A leucine in a loop, met from several sides by the binder, was the most distinctive residue of the site studied here. It belonged to the C-terminal domain of a beta-galactosidase from Streptomyces, and the binder was a nanobody. Structures and outcomes alike were computed, and nothing reported here was measured at the bench.

Target sequence: MTGPYAGHRDVETAHRVTPDGTTLLFLLNHGARAAHLTAHAPAADLLTGKRVERGDALPLGPRSVAVLRLQ
Starting nanobody sequence: QVQLQESGGGLVQAGGSLRLSCAASGTIYEIYFMGWYRQAPGKEREFVATIAKSGSPYYADSVKGRFTISRDNAKNTVYLQMNSLKPEDTAVYYCAVLEFDRRNPREVRLYWGQGTQVTVSS

Residues were numbered sequentially along each chain, so the nanobody positions do not follow a standard antibody scheme. The loop leucine was L47 of the target. Its neighbors in the loop were L46 and T48, and beside the loop lay a strand surface that included L24, F26, L28, V65 and V67. Charge sat at the edges, with E12, R16 and R63.

In the modelled starting complex, F33 of CDR1 and T50 and Y58 of CDR2 all rested on L47, and the T50 side chain also hydrogen-bonded to the L47 backbone. In CDR3, L98, F100 and V108 covered the nonpolar strand surface, while R106 formed a salt bridge with the target's E12. Y32 of CDR1 lay against S64 and V65, and the framework residues Y37 and F47 reached L46, T48 and G49. Each design below was compared with the parent sequence, meaning the best sequence found up to that point.

The first design carried the substitution L110V, near the end of CDR3. Its predicted effect was strongly negative, and the parent sequence was kept. L110 had made only marginal contact with the target's L24 and L46. The model gave no trustworthy placement for the valine variant, so its contacts could not be read. Valine is slightly smaller than leucine and equally nonpolar, and the contacts did not explain so large a fall.

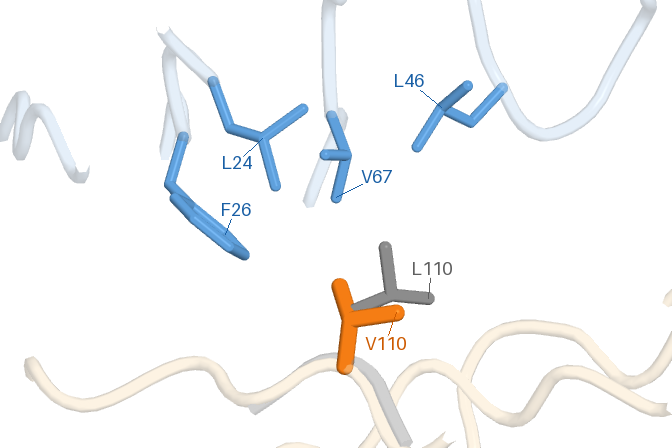
Close-up of L110V laid onto the earlier design's pose, with the old side chain in gray, the new one in orange and the target's L24, F26, L46 and V67 in blue. Dashes in these pictures mark polar contacts in a single prediction; the text counts only contacts that most of the models share.

The next design made the substitution E107W, also in CDR3. It outperformed the parent sequence in silico and became the new parent. Glutamate is negatively charged, whereas tryptophan is large and aromatic, yet neither had a steady contact with the target. The neighboring V108 even lost its backbone hydrogen bond to the target's R16. The predicted gain was therefore left unexplained by the interface.

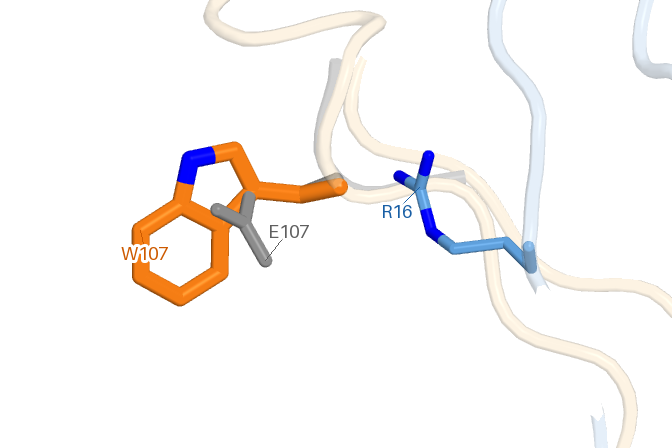
Close-up of E107W near the target's R16.

Three substitutions were then combined: Y58I in CDR2 with P105S and V108I in CDR3. Predicted affinity was far lower, and the parent sequence stayed in place. In the parent, Y58 had covered the target's L47 and T48, P105 had rested on H30, and V108 had lain against F26. The model could not place the variant reliably, so the fate of these contacts was unknown. Nor could the fall be assigned to any one of the three changes.

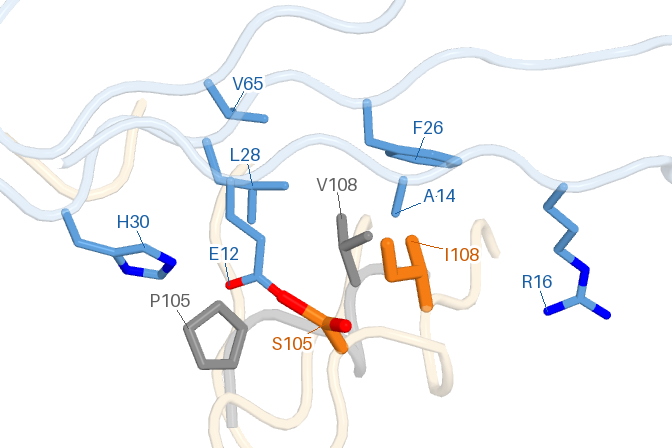
Close-up of V108I and P105S around the target's E12, A14, R16, F26, L28, H30 and V65.

Another triple design joined F33L in CDR1 to V108G and L110F in CDR3. It underperformed the parent sequence in silico and was not carried forward. L33 still reached both L46 and L47 of the target, and F110 made fuller contact with L24 and L46 than leucine had. G108 formed a backbone hydrogen bond to R16 but no longer covered F26. Elsewhere, R102 gained a hydrogen bond to the N29 backbone, while Y32 lost its contact with S64 and its hydrogen bond to the V65 backbone. Losing the valine side chain may have contributed, since glycine offers almost no nonpolar surface, but the design did not isolate that effect.

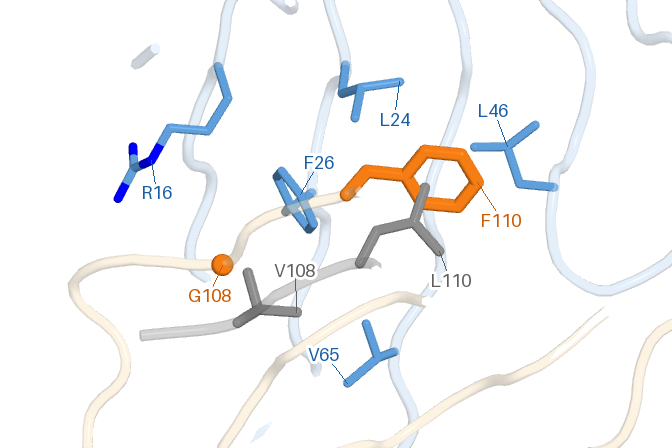
Close-up of V108G and L110F beside the target's R16, L24, F26, L46 and V65.

T50N, a single substitution in CDR2, came next. Predicted affinity fell sharply, and the parent sequence was retained. Both side chains hydrogen-bonded to the L47 backbone, but only threonine also packed against the leucine. Y32 lost its contacts with S64 and the V65 backbone, and F33 lost L46, while L110 gained contact with L24. A likely reason was that asparagine, which is more polar and lacks threonine's methyl group, suited the nonpolar leucine less well.

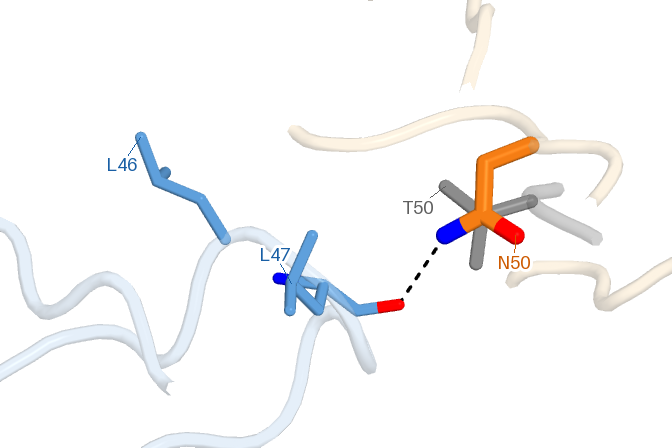
Close-up of T50N at the target's L46 and L47.

The following design combined Y58I in CDR2 with F100L and R106E in CDR3. The predicted effect was strongly negative, so none of the three was kept. The whole binder shifted in the model. I58 kept only marginal contact with L47 and T48, and L100 touched L28 where F100 had touched V65. R106 had paired with the target's E12, but E106 lost that salt bridge and came only loosely near R16. New contacts from R102 to H30 and from W107 to E12 and L28 accompanied losses at Y32, F33 and L98. Placing a negative charge where a positive one had met E12 probably hurt, although the other two changes may have shared the cost.

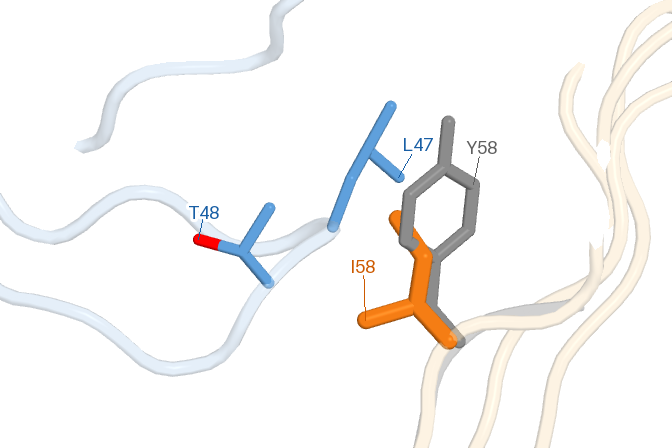
Close-up of Y58I, with the old binder laid onto the new pose, at the target's L47 and T48.

A52K in CDR2 was then made together with F100Y and R102F in CDR3. Predicted affinity was higher, and all three substitutions entered the parent sequence. A52 had only brushed the target's L47, whereas K52 settled against it. Y100 reached L28, S64 and V65 and hydrogen-bonded to the N29 backbone, where F100 had held V65 alone. F102 rested on R63, while R102 had made no steady contact. The gain fitted the broader coverage by larger side chains, but the design did not show how much each one supplied.

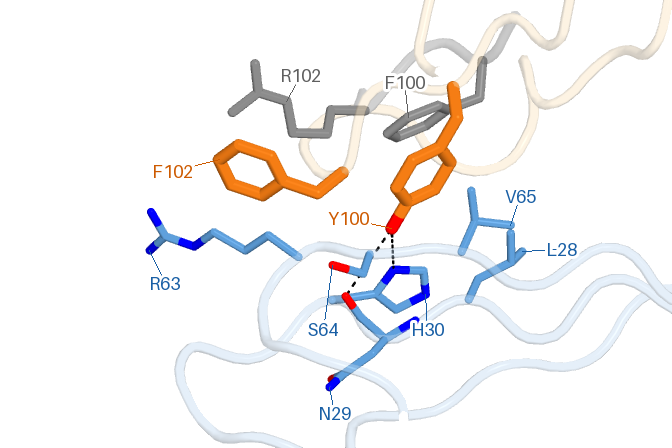
Close-up of F100Y and R102F against the target's L28, N29, H30, R63, S64 and V65.

F33L was next tested alone in CDR1. It underperformed the new parent sequence in silico and was set aside. F33 had touched both L46 and L47 of the target, and L33 held only L47. The substitution kept the nonpolar character but removed the aromatic ring, so less coverage of the loop leucines was a plausible reason for the decline.

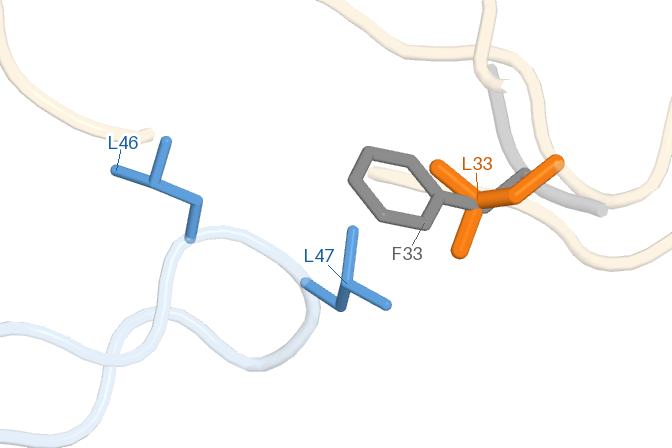
Close-up of F33L at the target's L46 and L47.

T50N was also made in this parent sequence. The predicted effect was once more strongly negative, and T50 was kept. As in the earlier background, N50 retained the hydrogen bond to the L47 backbone but not the packing on that leucine. F33 lost L46, and both K52 and Y58 lost L47. A new salt bridge between the binder's E44 and the target's R69 did not offset the predicted damage. The hydrogen bond alone was apparently not enough at this position.

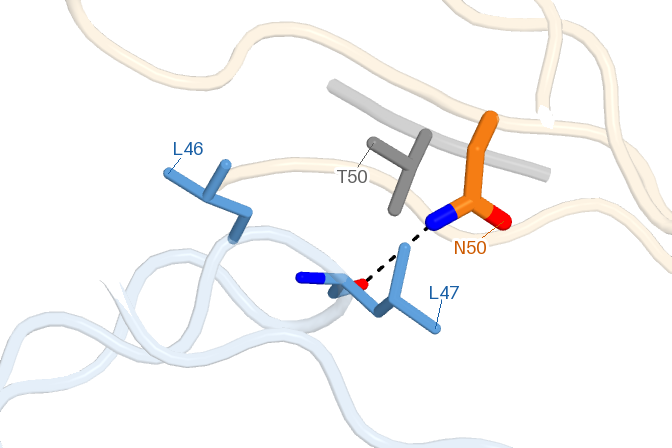
Close-up of T50N in the later parent sequence, at the target's L46 and L47.

The next design carried F33Y in CDR1. Predicted affinity was lower than for the parent sequence, which remained unchanged. Tyrosine kept the aromatic ring and the contact with L47, but contact with L46 was lost, as was the one between K52 and L47. The added hydroxyl group was probably a poor match for the nonpolar leucines.

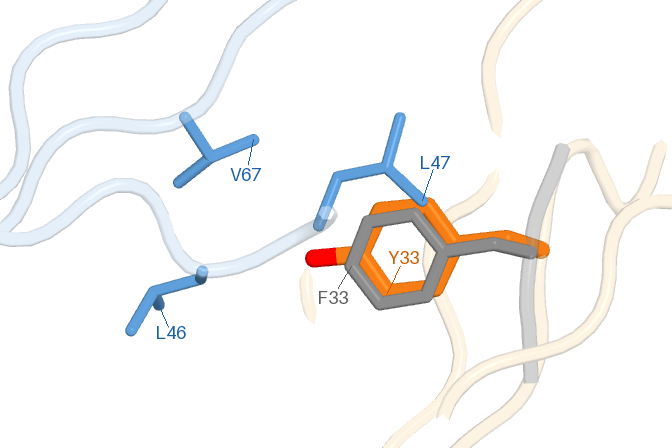
Close-up of F33Y near the target's L46, L47 and V67.

F33I in CDR1, Y58L in CDR2 and L98Y in CDR3 were then introduced together. The combination fell far below the parent sequence in silico, and none of it was adopted. F33 and Y58 had covered the loop around L47, while L98 had lain on the target's F26, V65 and V67. No dependable bound arrangement was predicted for the variant, so the new side chains could not be judged by their contacts, and the separate effects remained unknown.

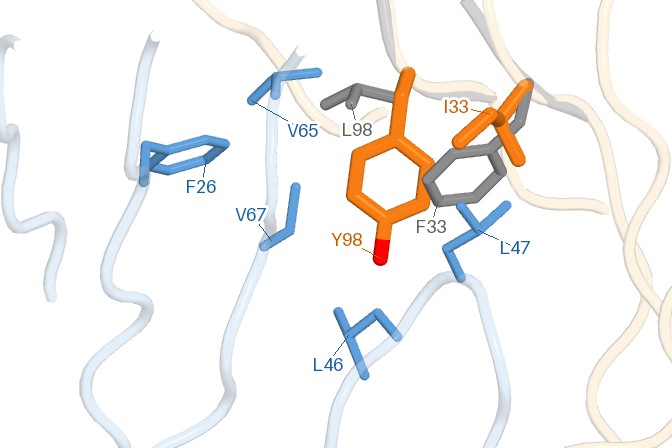
Close-up of L98Y and F33I laid onto the earlier design's pose, with the target's F26, L46, L47, V65 and V67.

F33V placed a smaller, branched side chain at the same CDR1 position. The predicted effect was negative, and phenylalanine was retained. V33 still met L47 of the target but not L46, and K52 and Y58 both lost their contacts with L47. L98 gained contact with L47 in return. Valine's smaller, nonaromatic side chain probably left more of the loop uncovered.

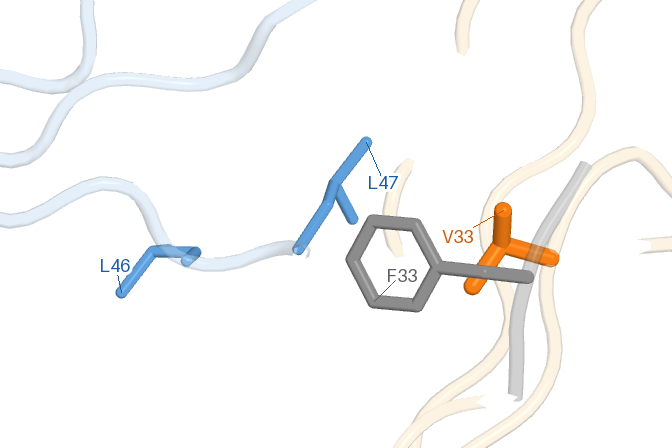
Close-up of F33V at the target's L46 and L47.

Another combination consisted of F33Y in CDR1, K52E in CDR2 and L110Y in CDR3. Predicted affinity fell by a wide margin, and the parent sequence was kept. Y33 again touched L47 without L46, while E52 still rested on L47 despite its reversed charge. Y110 gained firmer contact with L24 and L46, but Y100 lost its hydrogen bond to the N29 backbone. F33Y alone had given a smaller decline, so the other changes, or their combination, probably added to the loss. The contacts did not show which.

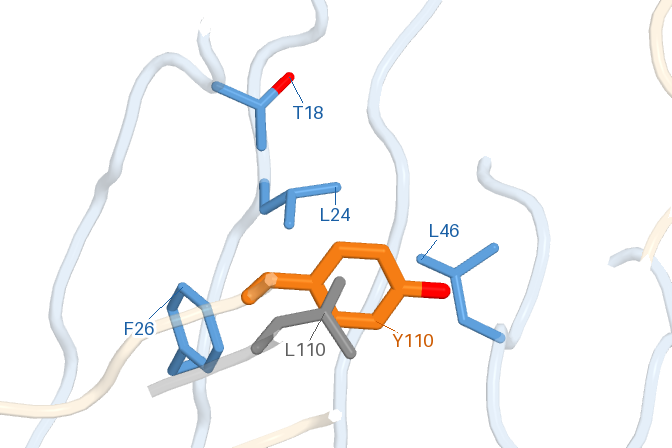
Close-up of L110Y beside the target's T18, L24, F26 and L46.

Three tyrosines were replaced in the next design: Y32I in CDR1, Y58Q in CDR2 and Y100L in CDR3. It ranked far below the parent sequence in silico, and all three tyrosines stayed. I32 kept V65 but lost contact with S64, including a hydrogen bond. Q58 only grazed L47 and T48. L100 held L28 but gave up S64, V65 and the hydrogen bond to the N29 backbone. F33 and Y37 also lost L46, and K52 lost L47. The fall was consistent with losing aromatic surface and hydrogen bonds together, though the share of each tyrosine was not resolved.

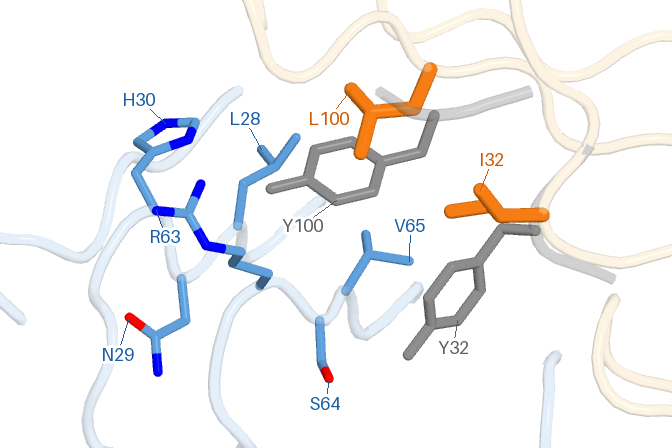
Close-up of Y100L and Y32I against the target's L28, N29, H30, R63, S64 and V65.

V108D brought a negative charge into CDR3. The design underperformed the parent sequence in silico, and valine was kept. D108 still touched the target's F26 and L28, just as V108 had, and L110 gained contact with F26. Two close approaches of like charge also disappeared, between K64 of the binder and K50 of the target and between R109 and the target's R16. Y100 lost S64. The likeliest reason for the decline was the poor match between a charged side chain and the nonpolar F26 and L28.

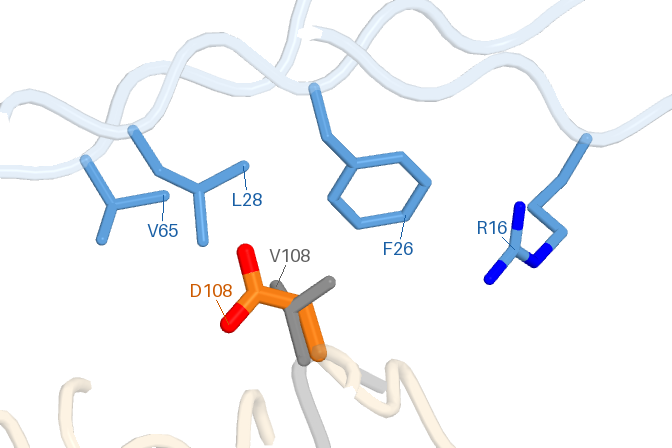
Close-up of V108D near the target's R16, F26, L28 and V65.

Y100W enlarged an aromatic side chain in CDR3. Predicted affinity rose, and W100 joined the parent sequence. Y100 had touched L28, S64 and V65 and hydrogen-bonded to the N29 backbone. W100 lost that hydrogen bond but kept the three contacts and added N29, H30 and R63. R106 also regained packing against E12, while F33 lost L46. The wider aromatic surface of tryptophan plausibly outweighed the missing hydrogen bond.

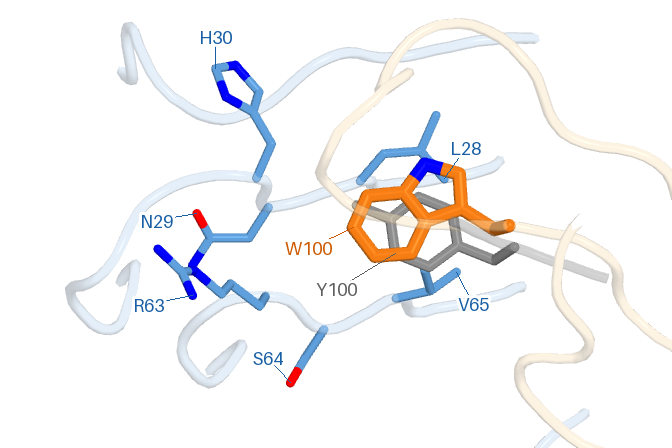
Close-up of Y100W across the target's L28, N29, H30, R63, S64 and V65.

Y58T then tested a much smaller side chain in CDR2. Predicted affinity was essentially unchanged, and the substitution was not adopted. T58 made only slight contact with L47 and T48, which Y58 had covered more fully. Y37 lost L46 and K52 lost L47, while F47 gained L47 and P105 gained E12. These new contacts may have compensated for the reduced coverage by residue 58.

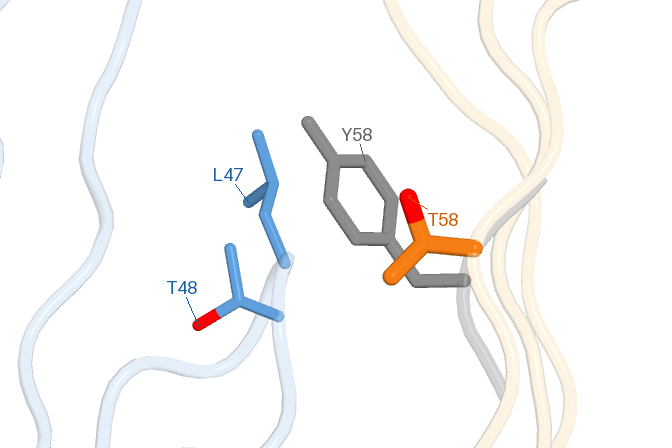
Close-up of Y58T at the target's L47 and T48.

The last design carried L98I in CDR3. Its predicted affinity was lower, and L98 remained. Leucine had reached F26, V65 and V67 of the target, whereas isoleucine held only V67. K52 and Y58 also lost their contacts with L47. The two side chains are equally nonpolar and similar in size, so the different branching of isoleucine probably suited this surface less well.

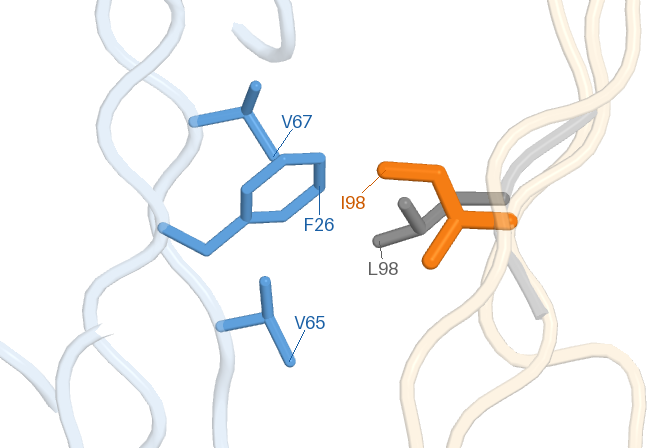
Close-up of L98I on the target's F26, V65 and V67.

The best design therefore combined A52K, F100W, R102F and E107W, and its predicted affinity was far higher than that of the starting sequence.

Final nanobody sequence: QVQLQESGGGLVQAGGSLRLSCAASGTIYEIYFMGWYRQAPGKEREFVATIKKSGSPYYADSVKGRFTISRDNAKNTVYLQMNSLKPEDTAVYYCAVLEWDFRNPRWVRLYWGQGTQVTVSS

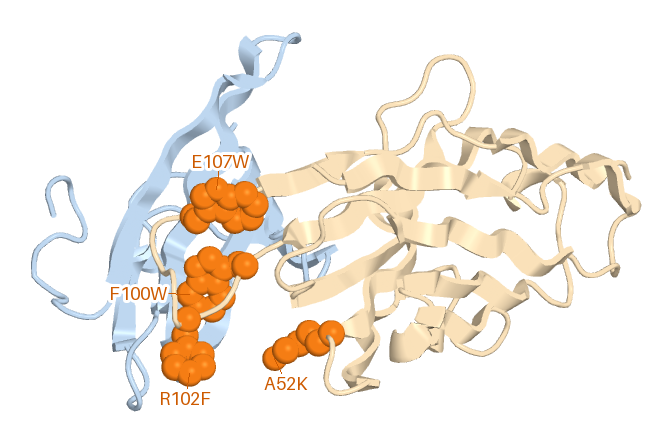
The whole final complex, with the target in pale blue, the binder in pale orange and the side chains that differ from the starting design as orange spheres.

Taken together, the predictions favored a binder that surrounded L47 with closely fitting side chains and laid a nonpolar, largely aromatic CDR3 across the neighboring strands. At position 50, threonine was preferred because it combined a hydrogen bond to the L47 backbone with packing on the leucine; asparagine kept only the first and was strongly disfavored in both backgrounds. At position 33, phenylalanine was favored over leucine, valine and tyrosine, which suggested a need for an aromatic side chain without an added polar group. K52 belonged to a favorable combination, but its own contribution was not isolated.

In CDR3, a large aromatic side chain was favored at position 100, with tryptophan ahead of tyrosine. Leucine was preferred to isoleucine at position 98, and valine to aspartate at position 108, where the target offered nonpolar surface. L110 was also worth keeping, although its contacts did not explain why its replacement by valine was so unfavorable. F102 lay well against H30 and R63 but, like K52, had been tested only in company. W107 was favorable on its own for reasons the interface did not reveal.

R106 matched the negative charge of E12, and reversing its charge appeared unwise, though that change was tested only alongside others. Y32 supplied polar and nonpolar contacts at S64 and V65, but its separate value was likewise unproven. Position 58 was more tolerant: threonine alone was nearly neutral, while isoleucine, leucine and glutamine appeared only in unfavorable combinations. The predictions thus advised against putting charge over F26 and L28, trimming the side chains that covered L46 and L47, or judging a substitution by a retained hydrogen bond alone.